# Tuning an antibody against ribosomal protein bL21

The target is large ribosomal subunit protein bL21.

Target sequence: MHAIFETGGKQYAAEKGAVLAVEKLPADKGAQVTFDRVLFIRDGDTFHVGRPLLAGASVHGEVLEQFRADKVVAYKKKRRTGYERNRGHRQHLTRVRVTEIRAA

Starting antibody Fv, with its heavy (H:) and light (L:) chains each numbered sequentially: VH: EVQLVESGGGLVQPGGSLRLSCAASGFTFDDSIMHWVRQAPGKGLEWVAYIITVIGSTYYADSVKGRFTISADTSKNTAYLQMNSLRAEDTAVYYCARTHLEGKKEKLGMDYWGQGTLVTVSS VL: DIQMTQSPSSLSASVGDRVTITCRASQSIDNYLAWYQQKPGKAPKLLIYSASNLQSGVPSRFSGSRSGTDFTLTISSLQPEDFATYYCQQSYSFTKYTFGQGTKVEIK

Here is the predicted structure of the unmutated complex.
Amino acid sequence: MHAIFETGGKQYAAEKGAVLAVEKLPADKGAQVTFDRVLFIRDGDTFHVGRPLLAGASVHGEVLEQFRADKVVAYKKKRRTGYERNRGHRQHLTRVRVTEIRAA
Amino acid sequence: EVQLVESGGGLVQPGGSLRLSCAASGFTFDDSIMHWVRQAPGKGLEWVAYIITVIGSTYYADSVKGRFTISADTSKNTAYLQMNSLRAEDTAVYYCARTHLEGKKEKLGMDYWGQGTLVTVSS
Amino acid sequence: DIQMTQSPSSLSASVGDRVTITCRASQSIDNYLAWYQQKPGKAPKLLIYSASNLQSGVPSRFSGSRSGTDFTLTISSLQPEDFATYYCQQSYSFTKYTFGQGTKVEIK
Repeated sequence: MHAIFETGGKQYAAEKGAVLAVEKLPADKGAQVTFDRVLFIRDGDTFHVGRPLLAGASVHGEVLEQFRADKVVAYKKKRRTGYERNRGHRQHLTRVRVTEIRAA
Repeated sequence: EVQLVESGGGLVQPGGSLRLSCAASGFTFDDSIMHWVRQAPGKGLEWVAYIITVIGSTYYADSVKGRFTISADTSKNTAYLQMNSLRAEDTAVYYCARTHLEGKKEKLGMDYWGQGTLVTVSS
Repeated sequence: DIQMTQSPSSLSASVGDRVTITCRASQSIDNYLAWYQQKPGKAPKLLIYSASNLQSGVPSRFSGSRSGTDFTLTISSLQPEDFATYYCQQSYSFTKYTFGQGTKVEIK
């Protein structure tokens, strides 16, 4: 069973056991999380397509870690301009293992 | 009747850009996955990209990621493939194809194909 | 990535022969496999979906089967119009589809 779900304004493809880096969730390592904005499910020969969401469907996971993405940096040694703001910009992410997909 | 008509192929220099169109008719476009599949001269089929039209989800082969963008305009029943930074190895006939999404029982596979449009990338 | 390995790469057979083409997946793909026929200068045509289901309008001499990661396309009695190249394609990988390399069938 496969699903596409949305969290943090982004879409993710999921199957049981997949490890995903999603937009930061307010949850500690080991916490159980539920994604209820499911857009699409494929279960064998059957498709379920949201218009835009599949009511009652959910993706379940376990938080593995909270981390920050590698920063994107460009700067000059002698002086700093807009690059200083870009150097400090790192997205906060949550690593999640998918534990279950429920079709409804 | 289901029809898929590709257009926009032609001759382009390496590093150039080209946009392919796939005009669809005879089915509910929002009930589809639209694919691009290419075939280099004398070679086999290579899947390039697909889009789930109603939700806008897109996926790409590694060979084209970052250079190609698939999109769909549901008001025009048309899928597009924007091809940037073209290389000689992108030379192929490009097919659009459909996977139909419907109800609880659907078939997996590309059940309708266009006739293809030739893209030639050459100096 | 899931690799699909077809065998043989080509074969020659007579009208009326039973022809078998094999496609092996590099991992389990359940029944997420399709078979296509492509004649020279034409677009591919879907023959079999979900490993064993015959597409509407396809002659009953075509059949598909699965044993583990091995998939088989069978033509029970080869006809002159079956001269073509045949491709398998997996759709198990939700984010990346792959085709086999193809099997060319020549009629003698």

Every structure and effect described here comes from a computed assessment of the interface, not from measurement.

## 1. What does L:S50H do in CDR-L2?

L:Ser50 only grazes target Asp45. Histidine is predicted to be neutral, so the starting design stays. L:His50 rests against Asp45, as H:Lys105 now does too, but this extra contact with a target loop seems to add little.

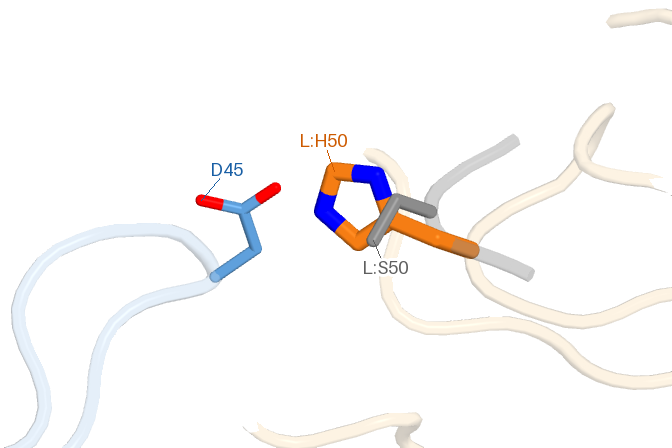
L:S50H beside target Asp45, with the old side chain in gray, the new one in orange and the target in blue. Each close-up shows one of several predicted models, with close polar atoms joined by dashes; the text goes by what most predictions agree on, which may be fewer bonds.

## 2. How does H:E106M/L:F94L fare?

In CDR-H3, H:Glu106 lies against target Phe47. In CDR-L3, L:Phe94 touches target His2, Ile4, Ala13, Phe40 and Arg42. The pair comes out ahead in the prediction and becomes the best design so far.

H:Met106 packs against target Arg42 and Phe47 and forms a backbone hydrogen bond with Asp45, while L:Leu94 keeps His2, Ala13 and Arg42. H:Leu108 leaves Phe47, but H:Lys104 pairs with that residue's backbone, H:Lys105 forms a salt bridge with Asp45, and L:Tyr92 hydrogen-bonds to target Glu15. Methionine plausibly suits an aromatic neighbor better than glutamate does, though either substitution could be responsible.

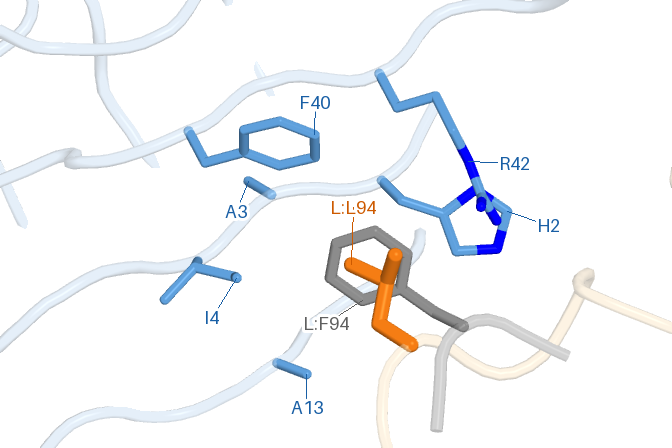
L:F94L among target His2, Ile4, Ala13, Phe40 and Arg42.

## 3. What follows from H:V54Q/H:G103F/L:S91E?

H:Val54, in CDR-H2, sits against target Val49 and Arg51. H:Gly103 brushes target Phe47, and the backbone of L:Ser91 hydrogen-bonds to target Arg42. The combination is predicted to weaken binding and is dropped.

Each new residue keeps its predecessor's contacts. Elsewhere, L:Leu94 gains target Phe40 and H:Lys105 loses its salt bridge to Asp45. That loss may matter, but it cannot be traced to one substitution.

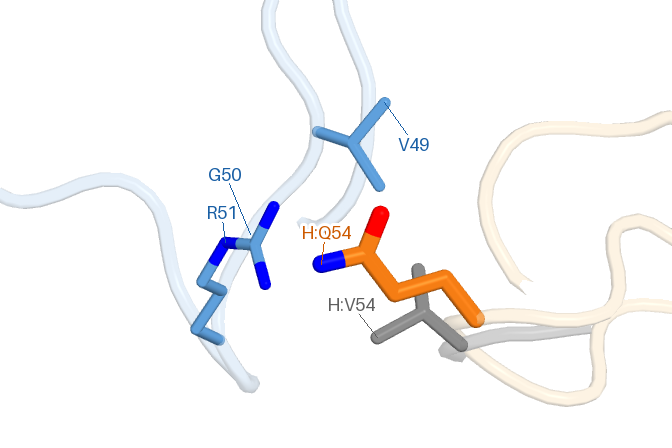
H:V54Q with target Val49, Gly50 and Arg51.

## 4. Where does H:K104E/L:L94G lead?

H:Lys104 pairs backbone to backbone with target Phe47, and L:Leu94 contacts target His2, Ala13 and Arg42. This variant falls far behind the best design so far in the prediction.

No reliable bound arrangement emerges, leaving no contacts to inspect. Glycine removes a nonpolar side chain and glutamate reverses a charge near target Asp45, so either could plausibly do harm.

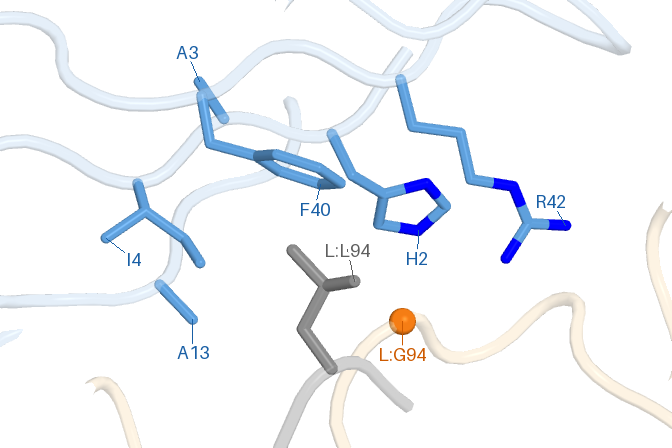
L:L94G with target His2, Ile4, Ala13, Phe40 and Arg42.

## 5. What is the effect of H:D30L/L:L94Y?

H:Asp30, in CDR-H1, just reaches target Arg51, while L:Leu94 again starts against His2, Ala13 and Arg42. The substitutions are predicted to be deleterious together, and neither is kept.

H:Leu30 finds no lasting partner. L:Tyr94 touches target Met1, His2, Glu15 and Arg42 and hydrogen-bonds to the backbones of Met1 and Gly44. The heavy chain gains some packing, but L:Tyr32 loses its Arg42 contact and Gly44 hydrogen bond, and L:Tyr92 leaves His2. The larger ring may make its contacts at its neighbors' expense.

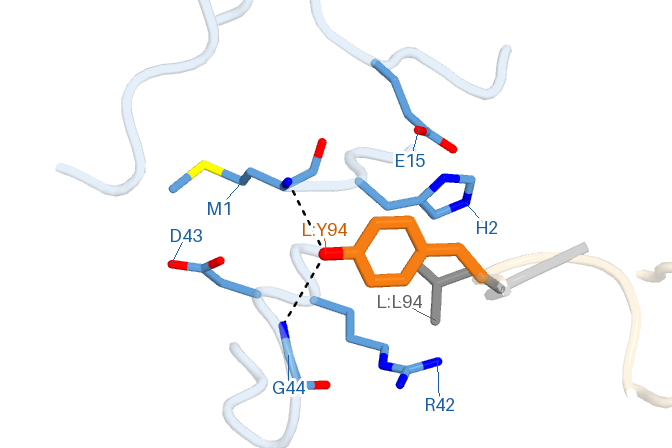
L:L94Y near target Met1, His2, Glu15, Arg42 and Gly44, with the old binder laid onto the new pose.

## 6. What happens with H:I55L/L:L94F?

H:Ile55 rests on target Leu39, and L:Leu94, against His2, Ala13 and Arg42, reverts to its original phenylalanine. The prediction puts this variant behind the best design so far.

H:Leu55 adds target Phe40 and Val49, and L:Phe94 trades Ala13 for Ile4 and Phe40, while L:Tyr92 loses its hydrogen bond to Glu15. Side-chain shape may matter more here than the extent of contact.

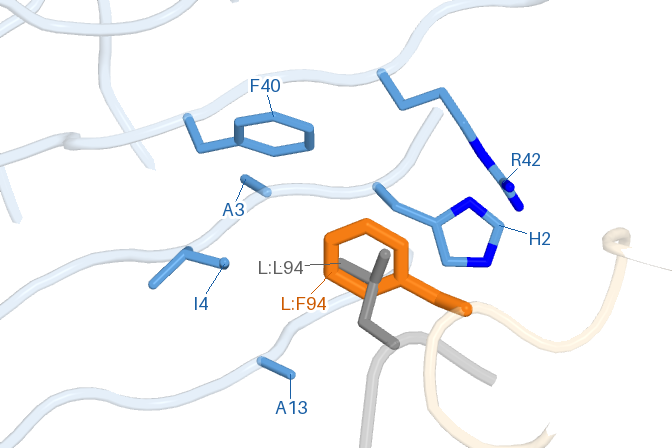
L:L94F facing target His2, Ile4, Ala13, Phe40 and Arg42.

## 7. How does CDR-H3 respond to H:L101I/H:E102D/H:K104Y?

All three positions meet target Phe47: H:Leu101 by packing, H:Glu102 faintly, and H:Lys104 through a backbone hydrogen bond. Binding is predicted to weaken, so the loop stays as it was.

H:Ile101 shifts to target Val49, H:Asp102 remains marginal, and H:Tyr104 only skims the target, without the backbone bond. The H:Lys105 salt bridge and the contact of H:Met106 with target Arg42 also go, suggesting that the whole loop sits less snugly.

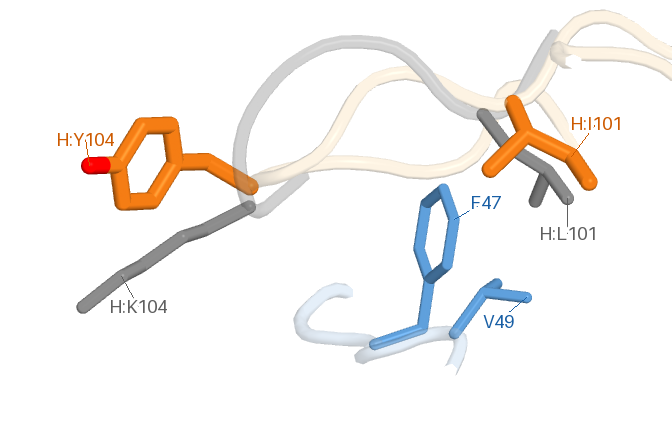
H:L101I/H:K104Y beside target Phe47 and Val49.

## 8. What does H:I55E do on its own?

H:Ile55 lies against Leu39, on a target strand. Glutamate is predicted to weaken binding greatly and is discarded.

The antibody can no longer be placed on the target with confidence. A likely reason is the cost of pulling a carboxylate out of water into the nonpolar surroundings of target Leu39, Phe40 and Val49.

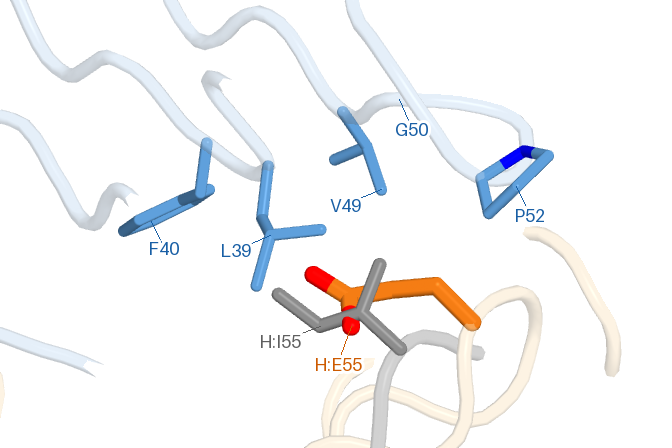
H:I55E with target Leu39, Phe40, Val49, Gly50 and Pro52.

## 9. How does H:V54S/L:Y32R compare?

H:Val54 contacts target Val49 and Arg51. In CDR-L1, L:Tyr32 leans on target Arg42 and Gly44 and hydrogen-bonds to the latter's backbone. The pair comes out behind in the prediction and is set aside.

H:Ser54 retains only glancing contact. L:Arg32 keeps the Gly44 bond and forms a salt bridge with target Asp45, but H:Lys105 loses its own, and the new positive charge sits close to Arg42. Both repulsion and lost packing could contribute.

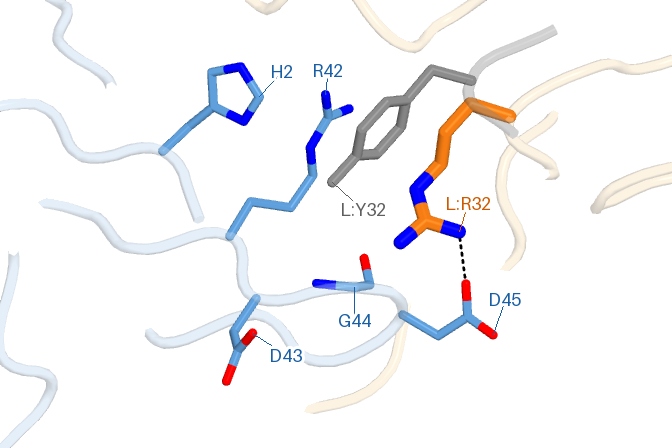
L:Y32R near target Arg42, Gly44 and Asp45.

## 10. What comes of H:I55L/H:Y59R?

Within CDR-H2, H:Ile55 touches target Leu39 and H:Tyr59 covers target Ile4. This combination is predicted to be deleterious and is not carried forward.

H:Leu55 reaches Leu39 and Val49, whereas H:Arg59 merely brushes target Ile4, Gln11, Tyr12 and Ala13. Losing the ring over Ile4 is a plausible cost, although leucine at H:55 also appears in variant 6 and may share the blame.

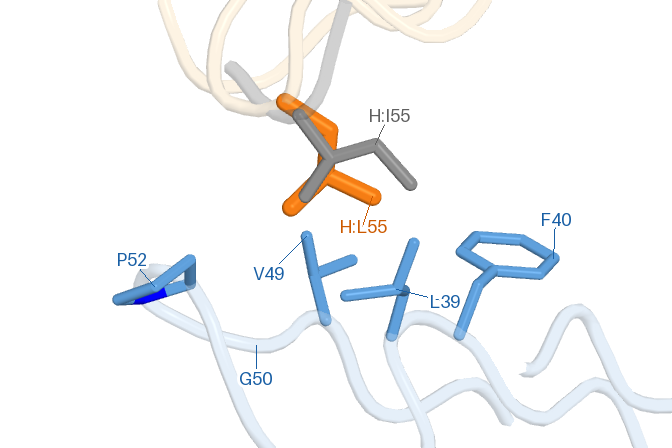
H:I55L among target Leu39, Phe40, Val49, Gly50 and Pro52.

## 11. What about H:Y59W alone?

Only H:Tyr59, lying on target Ile4, changes here. Tryptophan is predicted to strengthen binding, making this the best design so far.

H:Trp59 keeps Ile4 and extends onto target Gln11 and Tyr12. Its broader ring probably covers these strands more fully, and with no accompanying substitution, the gain belongs to this position.

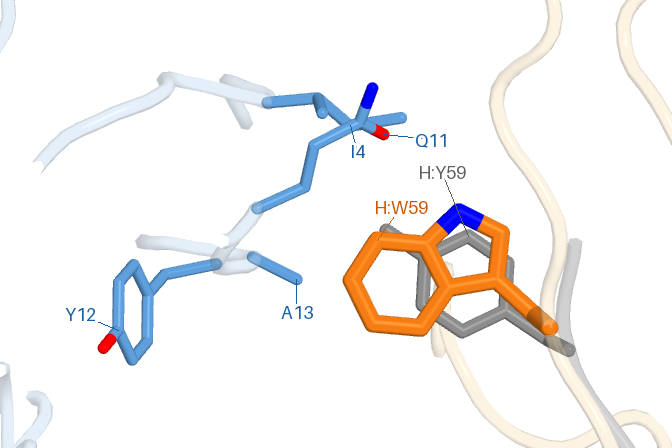
H:Y59W over target Ile4, Gln11, Tyr12 and Ala13.

## 12. How does H:G56D/H:L101M/L:Y32F play out?

H:Gly56 has no consistent target contact, H:Leu101 touches target Phe47, and L:Tyr32 meets target Arg42 and Gly44, hydrogen-bonding to the Gly44 backbone. The trio is predicted to be beneficial, and all three join the best design so far.

H:Asp56 grazes target Gln11, H:Met101 spans Phe47 and Val49, and H:Met106 picks up Phe40. L:Phe32 preserves the packing without the hydrogen bond, which appears dispensable in this setting. Fuller coverage of the nonpolar patch may explain the gain, but no substitution is tested alone.

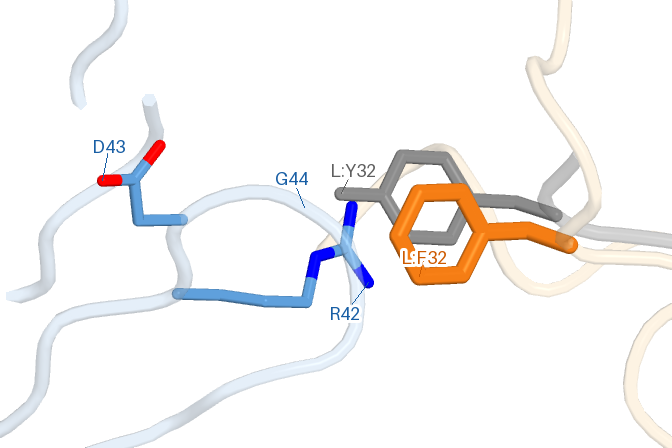
L:Y32F beside target Arg42, Asp43 and Gly44.

## 13. What does H:W59M change?

H:Trp59 now spreads across target Ile4, Gln11, Tyr12 and Ala13. Methionine comes out behind in the prediction, so tryptophan stays.

H:Met59 makes only faint contact with Ala13. Hydrophobic character alone seems insufficient, probably because a slender chain cannot cover the area of a flat ring.

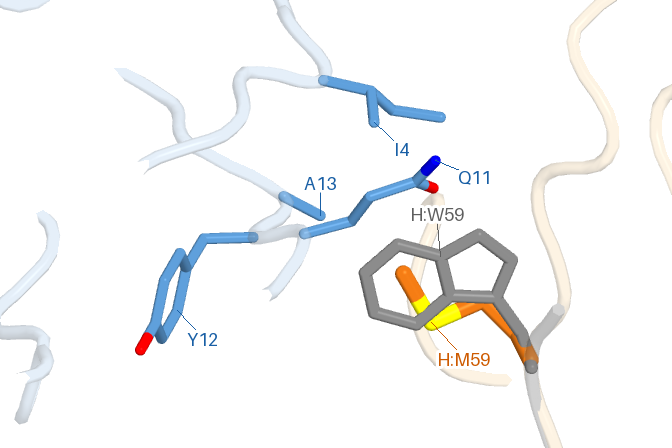
H:W59M with target Ile4, Gln11, Tyr12 and Ala13.

## 14. Where does L:L94I land?

At this stage L:Leu94 nestles against target His2, Ile4 and Phe40. Its isomer comes out about level in the prediction, and leucine is retained.

L:Ile94 holds His2 and Ile4 and exchanges Phe40 for Ala13. The site appears to accept either branching pattern in a nonpolar side chain of this size.

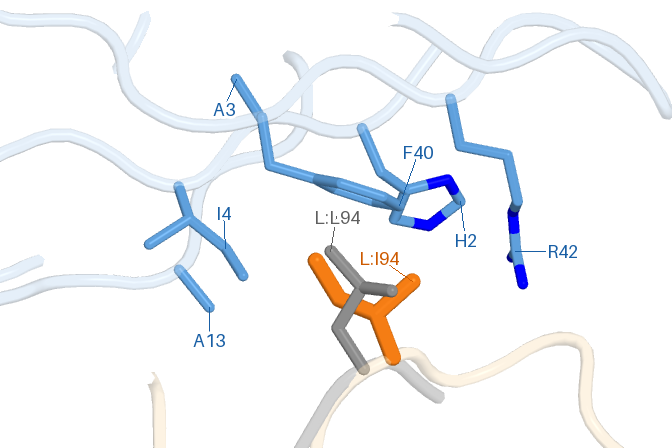
L:L94I amid target His2, Ile4, Ala13 and Phe40.

## 15. What results from H:G103N/L:S93R?

H:Gly103 lightly touches target Phe47, and L:Ser93 has no regular partner on the target. The pair is predicted to be neutral and is not adopted.

L:Arg93 forms a salt bridge with target Glu15, while H:Asn103 makes no stable contact. H:Met106 regains target Arg42, but H:Met101 loses Val49 and H:Lys104 loses His48. These changes may cancel, or a salt bridge to this loop may simply be worth little.

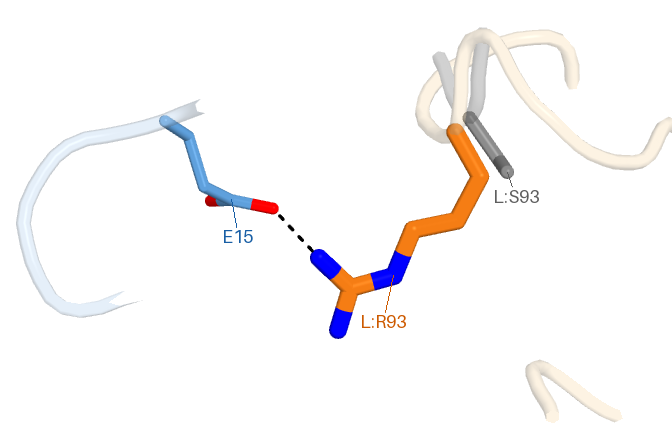
L:S93R with target Glu15.

## 16. How does H:W59I/H:E102L turn out?

H:Trp59 covers target Ile4 and Gln11 through Ala13, whereas H:Glu102 hardly reaches target Phe47. The variant is predicted to be strongly deleterious and is rejected.

H:Ile59 has no sustained contact with the target, and H:Leu102 is as peripheral as the glutamate was. Given variant 13, the missing ring is the likelier cause, though the CDR-H3 substitution may add to it.

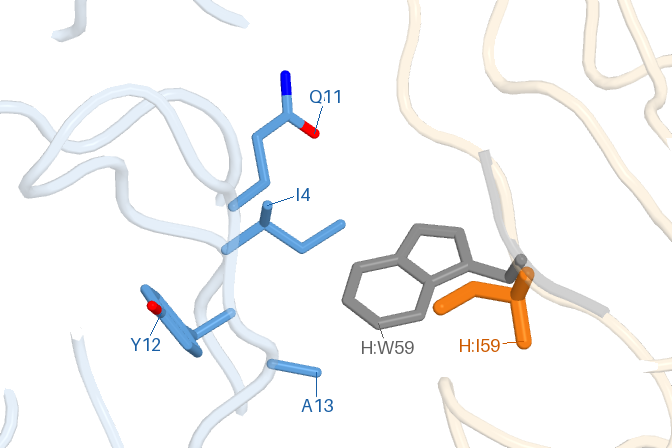
H:W59I with target Ile4, Gln11, Tyr12 and Ala13.

## 17. What does H:I52P/H:I55H/L:Y92R do?

H:Ile52 rests on target Phe40, and H:Ile55 on Leu39 and Gly50. L:Tyr92 touches target His2 and hydrogen-bonds through its backbone to Arg42. In the prediction, this variant comes out far behind the best design so far.

It yields no trustworthy placement, so any explanation is tentative. Proline may distort CDR-H2, histidine brings polarity to a nonpolar patch, and arginine adds positive charge near target Arg42.

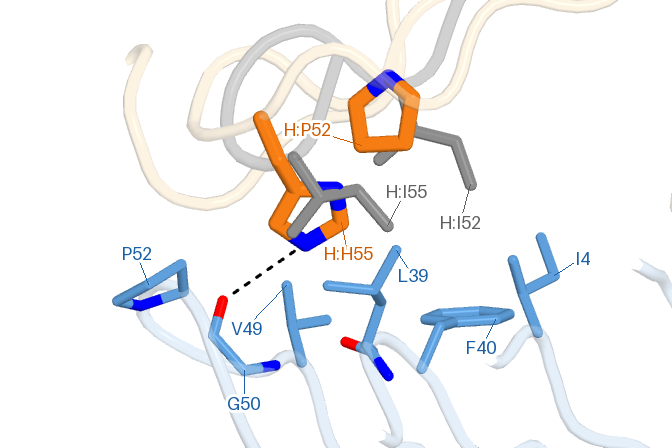
H:I52P/H:I55H with target Ile4, Leu39, Phe40, Val49 and Gly50.

## What this target wants from a binder

The overall best is variant 12, which carries H:G56D/H:Y59W/H:L101M/H:E106M/L:Y32F/L:F94L. It comes out far ahead of the starting design in the prediction, with moderate confidence in its modelled interface.

Final sequence: VH: EVQLVESGGGLVQPGGSLRLSCAASGFTFDDSIMHWVRQAPGKGLEWVAYIITVIDSTWYADSVKGRFTISADTSKNTAYLQMNSLRAEDTAVYYCARTHMEGKKMKLGMDYWGQGTLVTVSS VL: DIQMTQSPSSLSASVGDRVTITCRASQSIDNFLAWYQQKPGKAPKLLIYSASNLQSGVPSRFSGSRSGTDFTLTISSLQPEDFATYYCQQSYSLTKYTFGQGTKVEIK

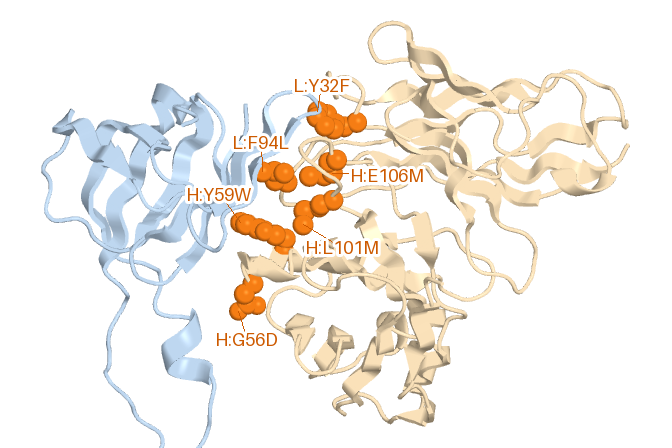
The final complex, with the target in pale blue, the binder in pale orange and side chains that differ from the start as orange spheres.

The predictions favor nonpolar coverage of the target's strands. The clearest preference is for a broad aromatic at H:59, where tryptophan covers target Ile4, Gln11, Tyr12 and Ala13. The target patch of Leu39, Phe40, Phe47 and Val49 is met by branched H:Ile52, H:Val54 and H:Ile55 and by flexible H:Met101 and H:Met106, though both methionines arrive alongside other substitutions. On the light chain, leucine and isoleucine do about equally well at L:94, and an uncharged ring at L:32 suits target Arg42 and Gly44.

Polar contacts surround this core in the favored model. The backbones of L:Ser91 and L:Tyr92 engage target Arg42, the backbone of H:Lys104 pairs with target Phe47, and H:Ser57 hydrogen-bonds to target Gln11. Salt bridges link H:Asp31 to target Arg51 and H:Lys105 to target Asp45.

The predictions argue most directly against a negative charge at H:55 and against removing the ring at H:59. Less certainly, since the evidence comes from combined substitutions, they disfavor glycine or aromatics at L:94, replacing H:Lys104, and arginine at L:32 or L:92. Added contacts alone are a poor guide, because several variants gain some while giving up others and come out no further ahead.